The chemical problem at this site was how to grip the end of a helix and its adjoining loop, where long polar side chains, arginine and glutamine, lay among aliphatic residues and a tryptophan. The target was a helix-turn-helix transcriptional regulator from Actinomycetes, possibly a single domain of it, and the binder was a nanobody. All structures and binding effects were model predictions, so experiments might show otherwise.

Target sequence: MKWNLRLVAAQRGIWRAIDLHRLLTERGMSVSTGKMSNLWSGTPNSLKLDELDIFCAVLDCRVDELLAPEPVTAARAGDSDAAGPELPRQEQ

Starting nanobody: EVQLVESGGGLVQAGGSLRLFCAASGFTLSGYIMAWLRQAPGKRREWVALIGPDGDALYADSVKDRFTISRDNAKNTVSLQMNSLKPEDTAIYFCARPGIGRRHLWGQGTQVTVSS

In silico complex, binder last:
Amino acid sequence: MKWNLRLVAAQRGIWRAIDLHRLLTERGMSVSTGKMSNLWSGTPNSLKLDELDIFCAVLDCRVDELLAPEPVTAARAGDSDAAGPELPRQEQ
Amino acid sequence: EVQLVESGGGLVQAGGSLRLFCAASGFTLSGYIMAWLRQAPGKRREWVALIGPDGDALYADSVKDRFTISRDNAKNTVSLQMNSLKPEDTAIYFCARPGIGRRHLWGQGTQVTVSS
């Protein structure tokens, strides 16, 4: 199972852990700076389901963008059925 | 008004190299996250690389150590250096400015074809 927090945050315009931490805290997630650093730079051993709800709300994403099954072979990285964001309409 | 325009795509043999360029107009790209995505025939669009305002970068595992994203804020451009190209890198490549919600900005894309 792959944890894609930094990648999904970057895809939503959030580049730094401190910026995501602030947004998560505003939505009611209480995490220490140490836990936030582990979530940002590492792979958590476990996740609470209510925390996943908050991640998805803050990042406007599906859970399968944050947690992807690892392919058995490298070829699946290019063939993933994981939903990426649809091509957004460009406002003019 | 606000646009991203990709260029530099083409046909290249496996093992070869290609450099893509993305020109931003209507806004100054400094301070923004910029990205490259690609869409292979019959597949969903996937994120390839992102570069932050600080110049640091994130890559998809499939292109790590082969592709390099860079930005030139003075020229208002982003580029993607693609080395050791494989047939599975064949796709339309899109430049993007990511954002929360529905305010992503996308280019029209440039075709890259890698022949075996």

Numbering ran sequentially along each chain, with no antibody scheme. Initially, the binder's CDR1 and CDR2 gathered around target Ala10 and Trp15, framework Trp47 met target Gln11, and CDR3 reached Gln11, Arg12 and the target's C-terminal tail. Each mutant was made from, and compared with, the best design so far, called the template.

## Mutant 1: A57T

Ala57 in CDR2 had no lasting contact with the target, and predicted affinity was essentially unchanged by threonine. The new side chain found no partner either, which probably explained the indifference. The starting design remained the template.

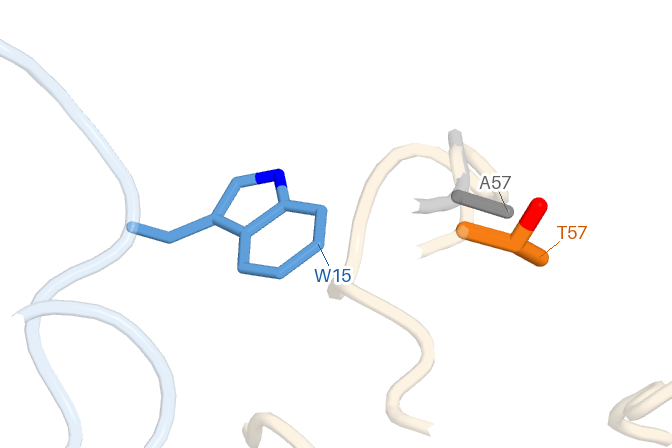
A57T near Trp15, with the old side chain in gray, the new one in orange and the target in blue. In every panel, a dashed line is a polar contact in that particular model; the text follows the consensus of the predictions, so the two can differ.

## Mutant 2: L58F

Leu58 in CDR2 rested against target Trp15. Phenylalanine was predicted to strengthen binding, and the mutation was kept. In an adjusted pose, Phe58 retained Trp15 and also reached Arg6, Leu7 and Ala10 on the target helix. The broad ring apparently bridged helix and loop in a way that leucine could not.

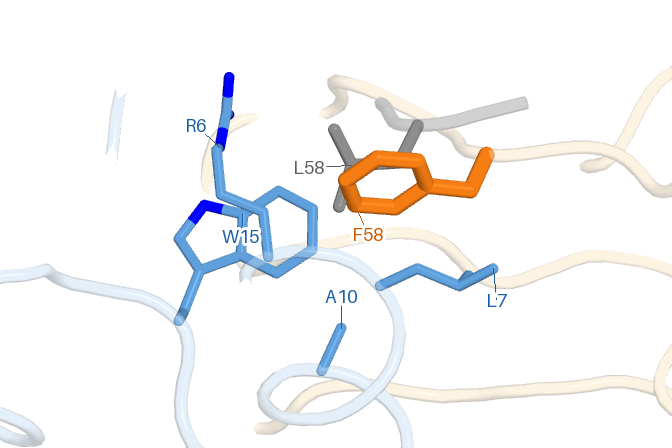
L58F beside target Arg6, Leu7, Ala10 and Trp15.

## Mutant 3: I33V+I100L

Ile33 in CDR1 touched target Ala10, Gly13, Ile14 and Trp15, while Ile100 in CDR3 lay against target Arg12 and Asp60. Predicted affinity increased, making this the new template.

The binder resettled with Val33 on just Gly13 and Trp15, and Leu100 on Arg12 and target Leu59. Binder Pro98 also gained Arg12. Trading a carboxylate neighbor for a hydrophobic one may have suited position 100, but neither mutation was tested alone.

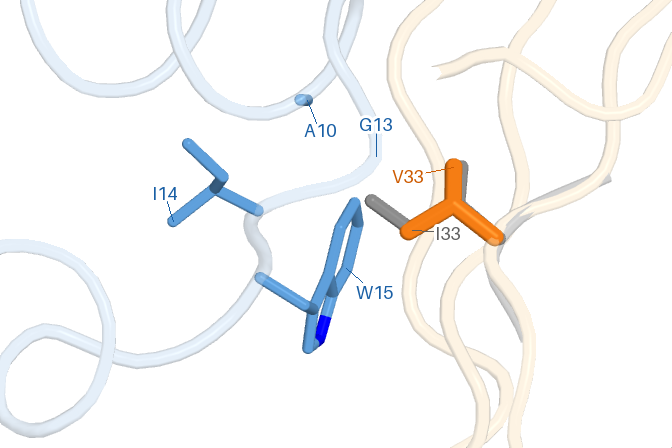
I33V with target Ala10, Gly13, Ile14 and Trp15, the old binder overlaid on the new pose.

## Mutant 4: P98T+H104V

In CDR3, Pro98 sat against target Gln11 and Arg12, and His104 grazed Gln11. The calculation strongly disfavored the pair.

Thr98 kept Gln11 and hydrogen-bonded to the target's Gly13 backbone but lost Arg12, while Val104 had no stable partner. The altered pose even added a backbone hydrogen bond from binder Leu100 to Arg12 and a salt bridge from binder Arg102 to target Asp60. These polar gains may have been outweighed by losing proline's fit and rigidity.

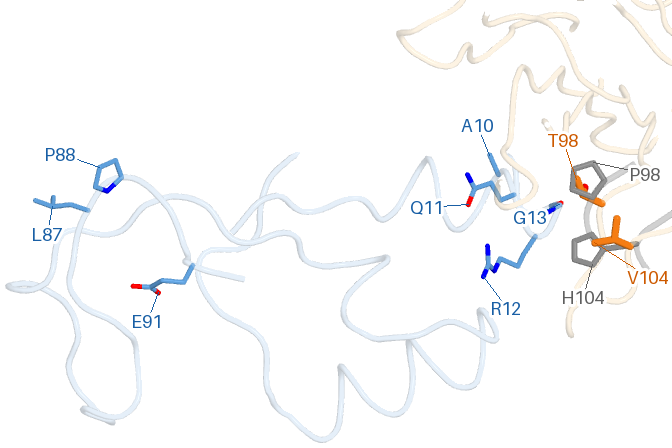
P98T+H104V with target Ala10 through Gly13 and tail residues Leu87, Pro88 and Glu91.

## Mutant 5: L29I+G99S+R102G+H104T

Leu29 in CDR1 and Arg102 in CDR3 had no persistent partners, Gly99 skimmed target Gln11 through Gly13, and His104 brushed Gln11. This combination was favored by the calculation and became the template.

Of the new residues, only Ser99 touched the target, lightly, at Arg12 and Gly13. However, the binder moved, and its Leu100 formed a main-chain hydrogen bond with the Arg12 backbone. The benefit may have come from how CDR3 was seated, with no single mutation identifiable as the cause.

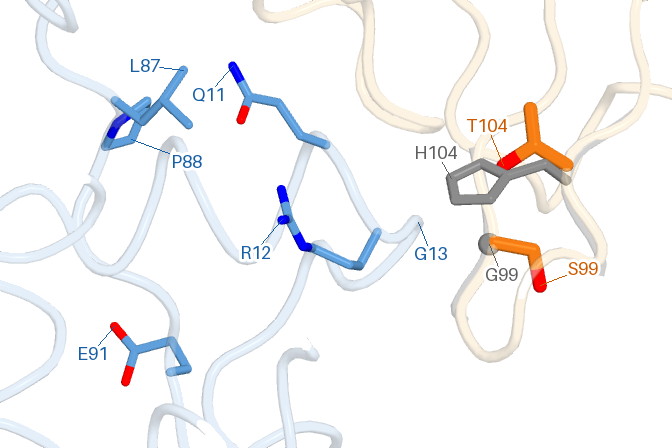
G99S+H104T with target Gln11, Arg12, Gly13 and part of the tail.

## Mutant 6: P98R

Binder Pro98 still lay against target Gln11 and Arg12. With arginine there, predicted affinity decreased sharply.

Arg98 touched Gln11 and hydrogen-bonded to its backbone, but left Arg12. Binder Trp47 slid from Gln11 to target Leu7, and Leu100 from target Leu59 to Leu23. This single mutation showed that position 98 mattered, plausibly because the compact proline ring held CDR3 in register.

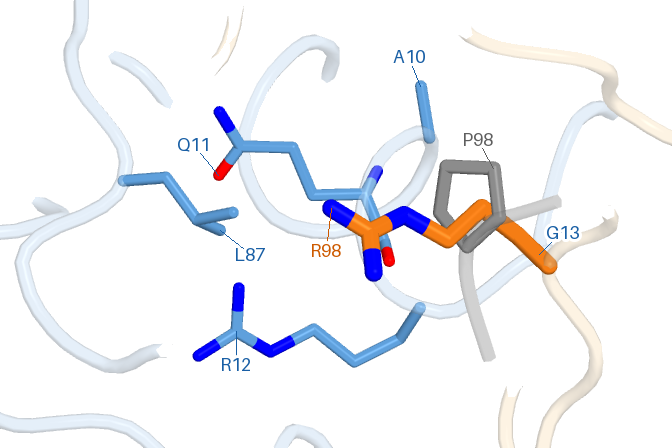
P98R with target Ala10 through Gly13 and Leu87.

## Mutant 7: A57M+P98I

Binder Ala57 was off the interface, whereas Pro98 contacted target Gln11 and Arg12. The mutations were predicted to weaken binding greatly.

Met57 stayed unengaged and Ile98 held only Gln11. Binder Leu100 lost both its packing and its hydrogen bond with Arg12, whose backbone paired with binder Gly101 instead. A salt bridge from binder Asp61 to target Lys2 did not compensate. Hydrophobicity alone seemed unable to replace proline's shape.

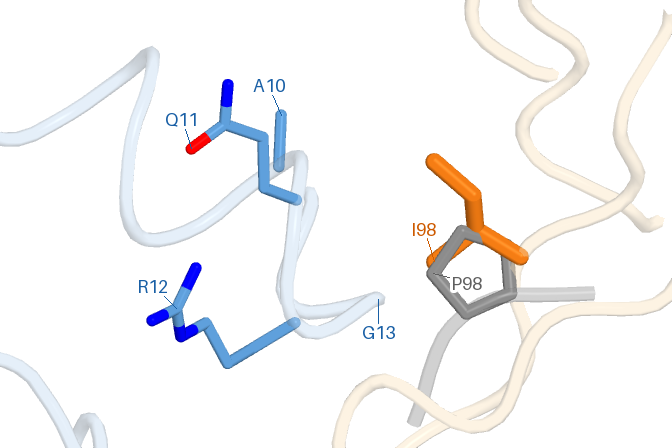
P98I beside target Ala10, Gln11, Arg12 and Gly13.

## Mutant 8: V33T+G52I+D56N+S99A

Binder Val33 met target Gly13 and Trp15, Gly52 and Asp56 in CDR2 skirted Trp15, and Ser99 grazed target Arg12 and Gly13. A large decrease in predicted affinity followed.

Ile52 now pressed on Trp15, while binder Asp54 lost its hydrogen bond and packing there, and Phe58 lost target Arg6. Thr33 and Ala99 made only faint contacts, and Asn56 none that lasted. Bulk at position 52 may have displaced Asp54, though the more polar Thr33 could also have contributed.

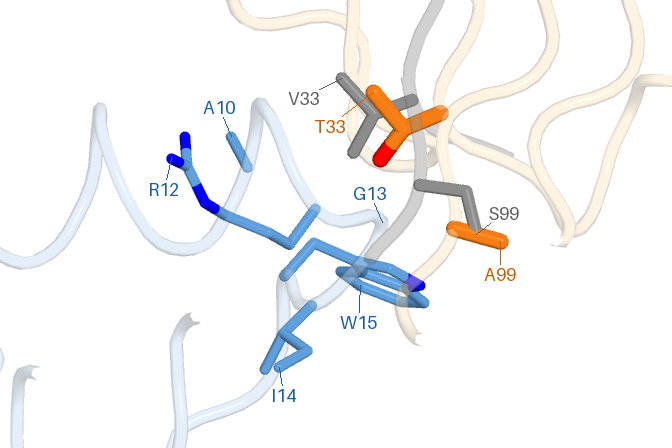
V33T+S99A with target Ala10 and Arg12 through Trp15.

## Mutant 9: F58L+L100P

Binder Phe58 spanned target Arg6, Leu7, Ala10 and Trp15, and Leu100 nestled among target Arg12, Ile14 and Leu59. Replacing both was heavily disfavored by the calculation.

Leu58 reached only Trp15, and Pro100 only Ile14. Proline lacks an amide hydrogen to donate, which could explain why the backbone bond to Arg12 vanished. Both changes probably carried a cost.

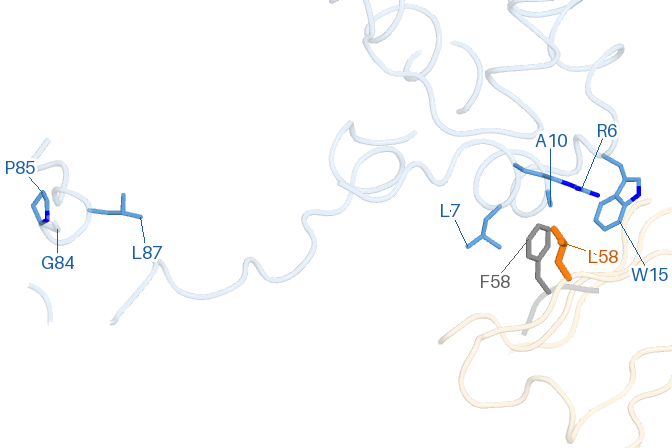
F58L with target Arg6, Leu7, Ala10, Trp15 and part of the tail.

## Mutant 10: L100M

Binder Leu100 contacted target Arg12, Ile14 and Leu59 and bonded to the Arg12 backbone. Methionine was predicted to weaken binding. It kept side-chain contact with Arg12 and Ile14, but Leu59 and the hydrogen bond were lost. Leucine's branched end likely fitted this patch better than a flexible, unbranched chain.

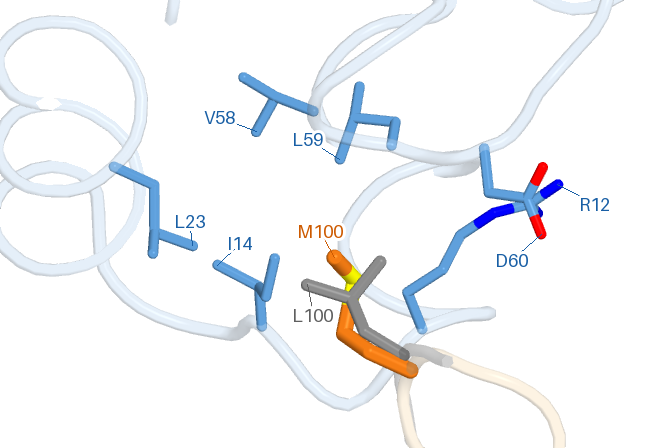
L100M among target Arg12, Ile14, Leu23, Val58, Leu59 and Asp60.

## Mutant 11: A57L+F58A+Y59M+L100I

Binder Ala57 and Tyr59 were unengaged, Phe58 covered the target helix and Trp15, and Leu100 occupied the patch by target Leu59. Predicted affinity fell steeply. The binder could not be placed reliably, so no new contacts could be read. Removal of the Phe58 ring was a reasonable suspect, though not an isolated one.

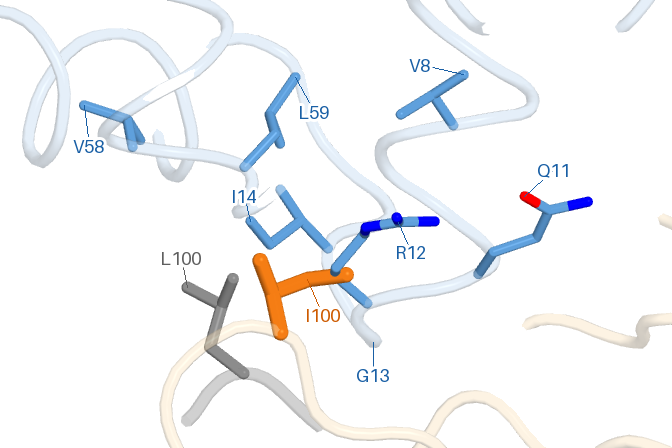
L100I superimposed on the template's pose, near target Arg12, Ile14, Val58 and Leu59.

## Mutant 12: V33L+A57F+S99T+L100E

On the binder, Val33 touched target Gly13 and Trp15, Ala57 was free, Ser99 brushed target Arg12 and Gly13, and Leu100 met Arg12, Ile14 and Leu59. The calculation strongly disfavored this mutant and gave no trustworthy binding geometry. Putting a carboxylate against hydrophobic Ile14 and Leu59 might have been costly, but there were no contacts to check that against.

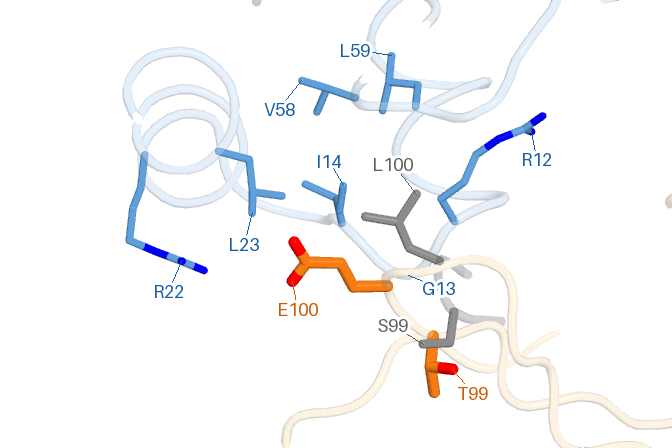
S99T+L100E laid onto the template's pose, near target Arg12, Ile14, Arg22 and Leu59.

## Mutant 13: D54S+F58V+Y59N+S99T

Binder Asp54 hydrogen-bonded to target Trp15, Phe58 linked that residue to the helix, Tyr59 was idle, and Ser99 skimmed target Arg12 and Gly13. Binding was predicted to be much weaker.

Ser54 let go of Trp15, although binder Asp56 took over the hydrogen bond. Val58 contacted only Leu87 in the target's tail, while Asn59 and Thr99 grazed target Pro85 and Arg12, respectively. Binder Leu100 also lost target Ile14. The substitute hydrogen bond apparently could not offset the missing packing.

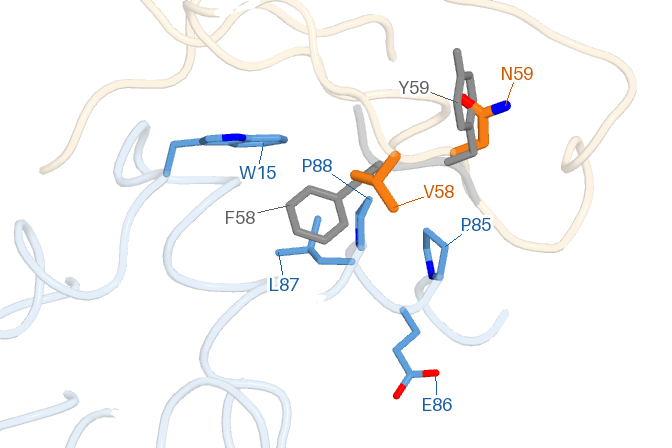
F58V+Y59N with target Trp15 and Pro85 through Pro88, the old binder overlaid on the new pose.

## Mutant 14: L50K

Leu50 in CDR2 lay over target Ala10 and Gln11. Lysine alone caused a large drop in predicted affinity, and no dependable pose emerged. The likely problem was burying a charge against a stretch of helix that offered no acidic partner.

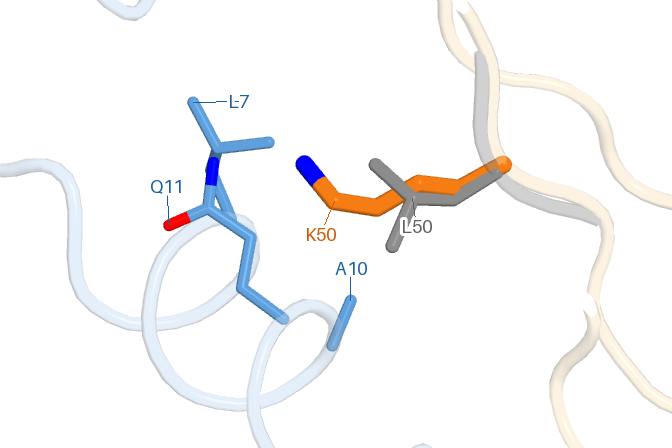
L50K placed on the template's pose beside target Leu7, Ala10 and Gln11.

## Mutant 15: S30R+F58L+G102R+T104H

Of these binder positions, only Phe58 engaged the target, at Arg6, Leu7, Ala10 and Trp15. Predicted affinity decreased.

Leu58 again held only Trp15, and binder Leu100 lost target Leu59. Arg30 found no partner, His104 brushed target Gln11, and Arg102 formed a salt bridge with target Asp60. That ion pair seemed insufficient to repay the lost hydrophobic contact.

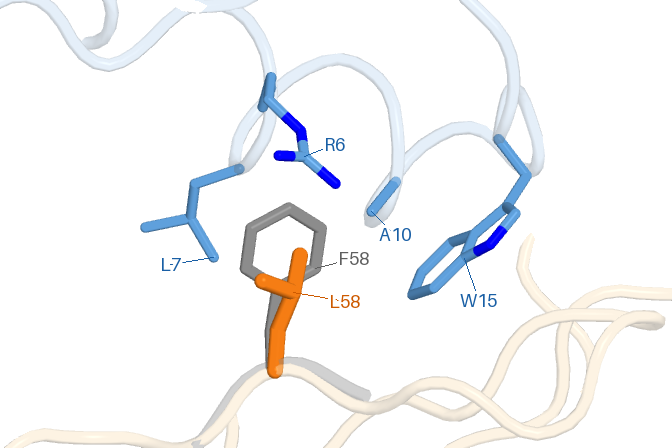
F58L with target Arg6, Leu7, Ala10 and Trp15, the old binder superimposed on the new pose.

## Mutant 16: G52E

Binder Gly52 made only glancing contact with target Trp15. Glutamate was predicted to weaken binding severely, and the binder's placement became uncertain. There was probably little room for a long, charged side chain beside the indole ring.

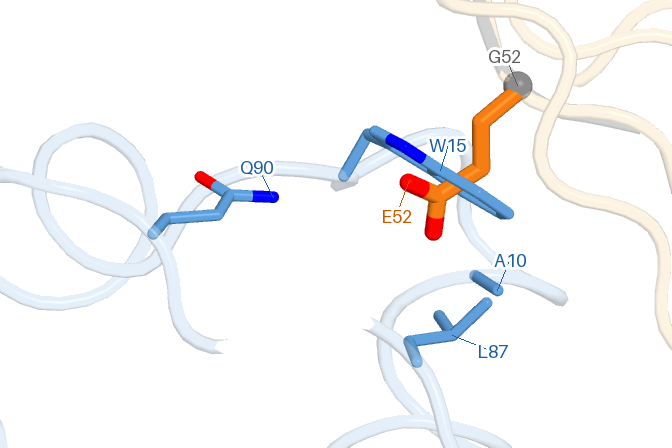
G52E overlaid on the template's pose, with target Ala10, Trp15, Leu87 and Gln90.

## Mutant 17: G52S+D54S+P98K+S99I

Binder Gly52 bordered target Trp15 and Asp54 hydrogen-bonded to it, while Pro98 met target Gln11 and Arg12, and Ser99 grazed Arg12 and Gly13. The set was strongly disfavored by the calculation.

Ser54 touched Trp15 without the hydrogen bond, and Ser52, Lys98 and Ile99 made only marginal contacts. As the binder moved, its Trp47 lost Gln11, Phe58 lost Trp15 and Leu100 lost its packing with Arg12. This resembled the other Pro98 replacements, although the CDR2 changes may have shared the blame.

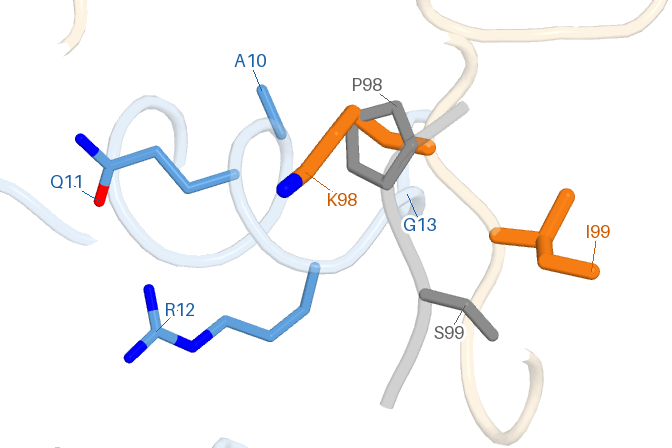
P98K+S99I beside target Ala10, Gln11, Arg12 and Gly13.

## What the predictions favored

The best design was mutant 5, carrying L29I+I33V+L58F+G99S+I100L+R102G+H104T relative to the start. Its predicted affinity was far higher than the starting nanobody's, and its interface was modelled with confidence.

Final sequence: EVQLVESGGGLVQAGGSLRLFCAASGFTISGYVMAWLRQAPGKRREWVALIGPDGDAFYADSVKDRFTISRDNAKNTVSLQMNSLKPEDTAIYFCARPSLGGRTLWGQGTQVTVSS

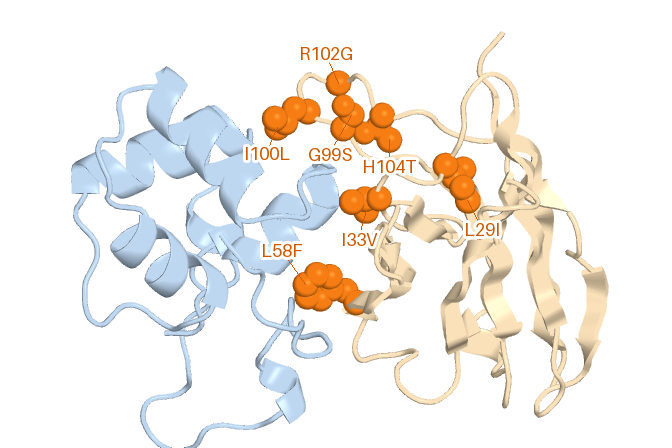
The final complex, with the target in pale blue, the binder in pale orange and side chains that differ from the start as orange spheres.

The predictions favored closely fitted, mostly nonpolar side chains around the target's helix end and loop, and the early contacts with its tail were absent from the final interface. An aromatic ring at binder position 58 joined the helix to target Trp15. Leucine at 100 fitted against target Arg12, Ile14 and Leu59, with its backbone bonded to Arg12. Proline at 98 covered target Gln11 and Arg12, and leucine at 50 covered Ala10 and Gln11, with binder Trp47 also on Gln11. Around target Trp15, the preferred arrangement was binder Val33, Pro53 and a hydrogen-bonding Asp54, with glycine leaving room at 52.

The calculation disfavored lysine at 50, glutamate at 52 and every mutant that gave up Phe58, Pro98 or Leu100, although many of those carried other changes too. New hydrogen bonds or salt bridges did not rescue predicted affinity when this central packing was lost.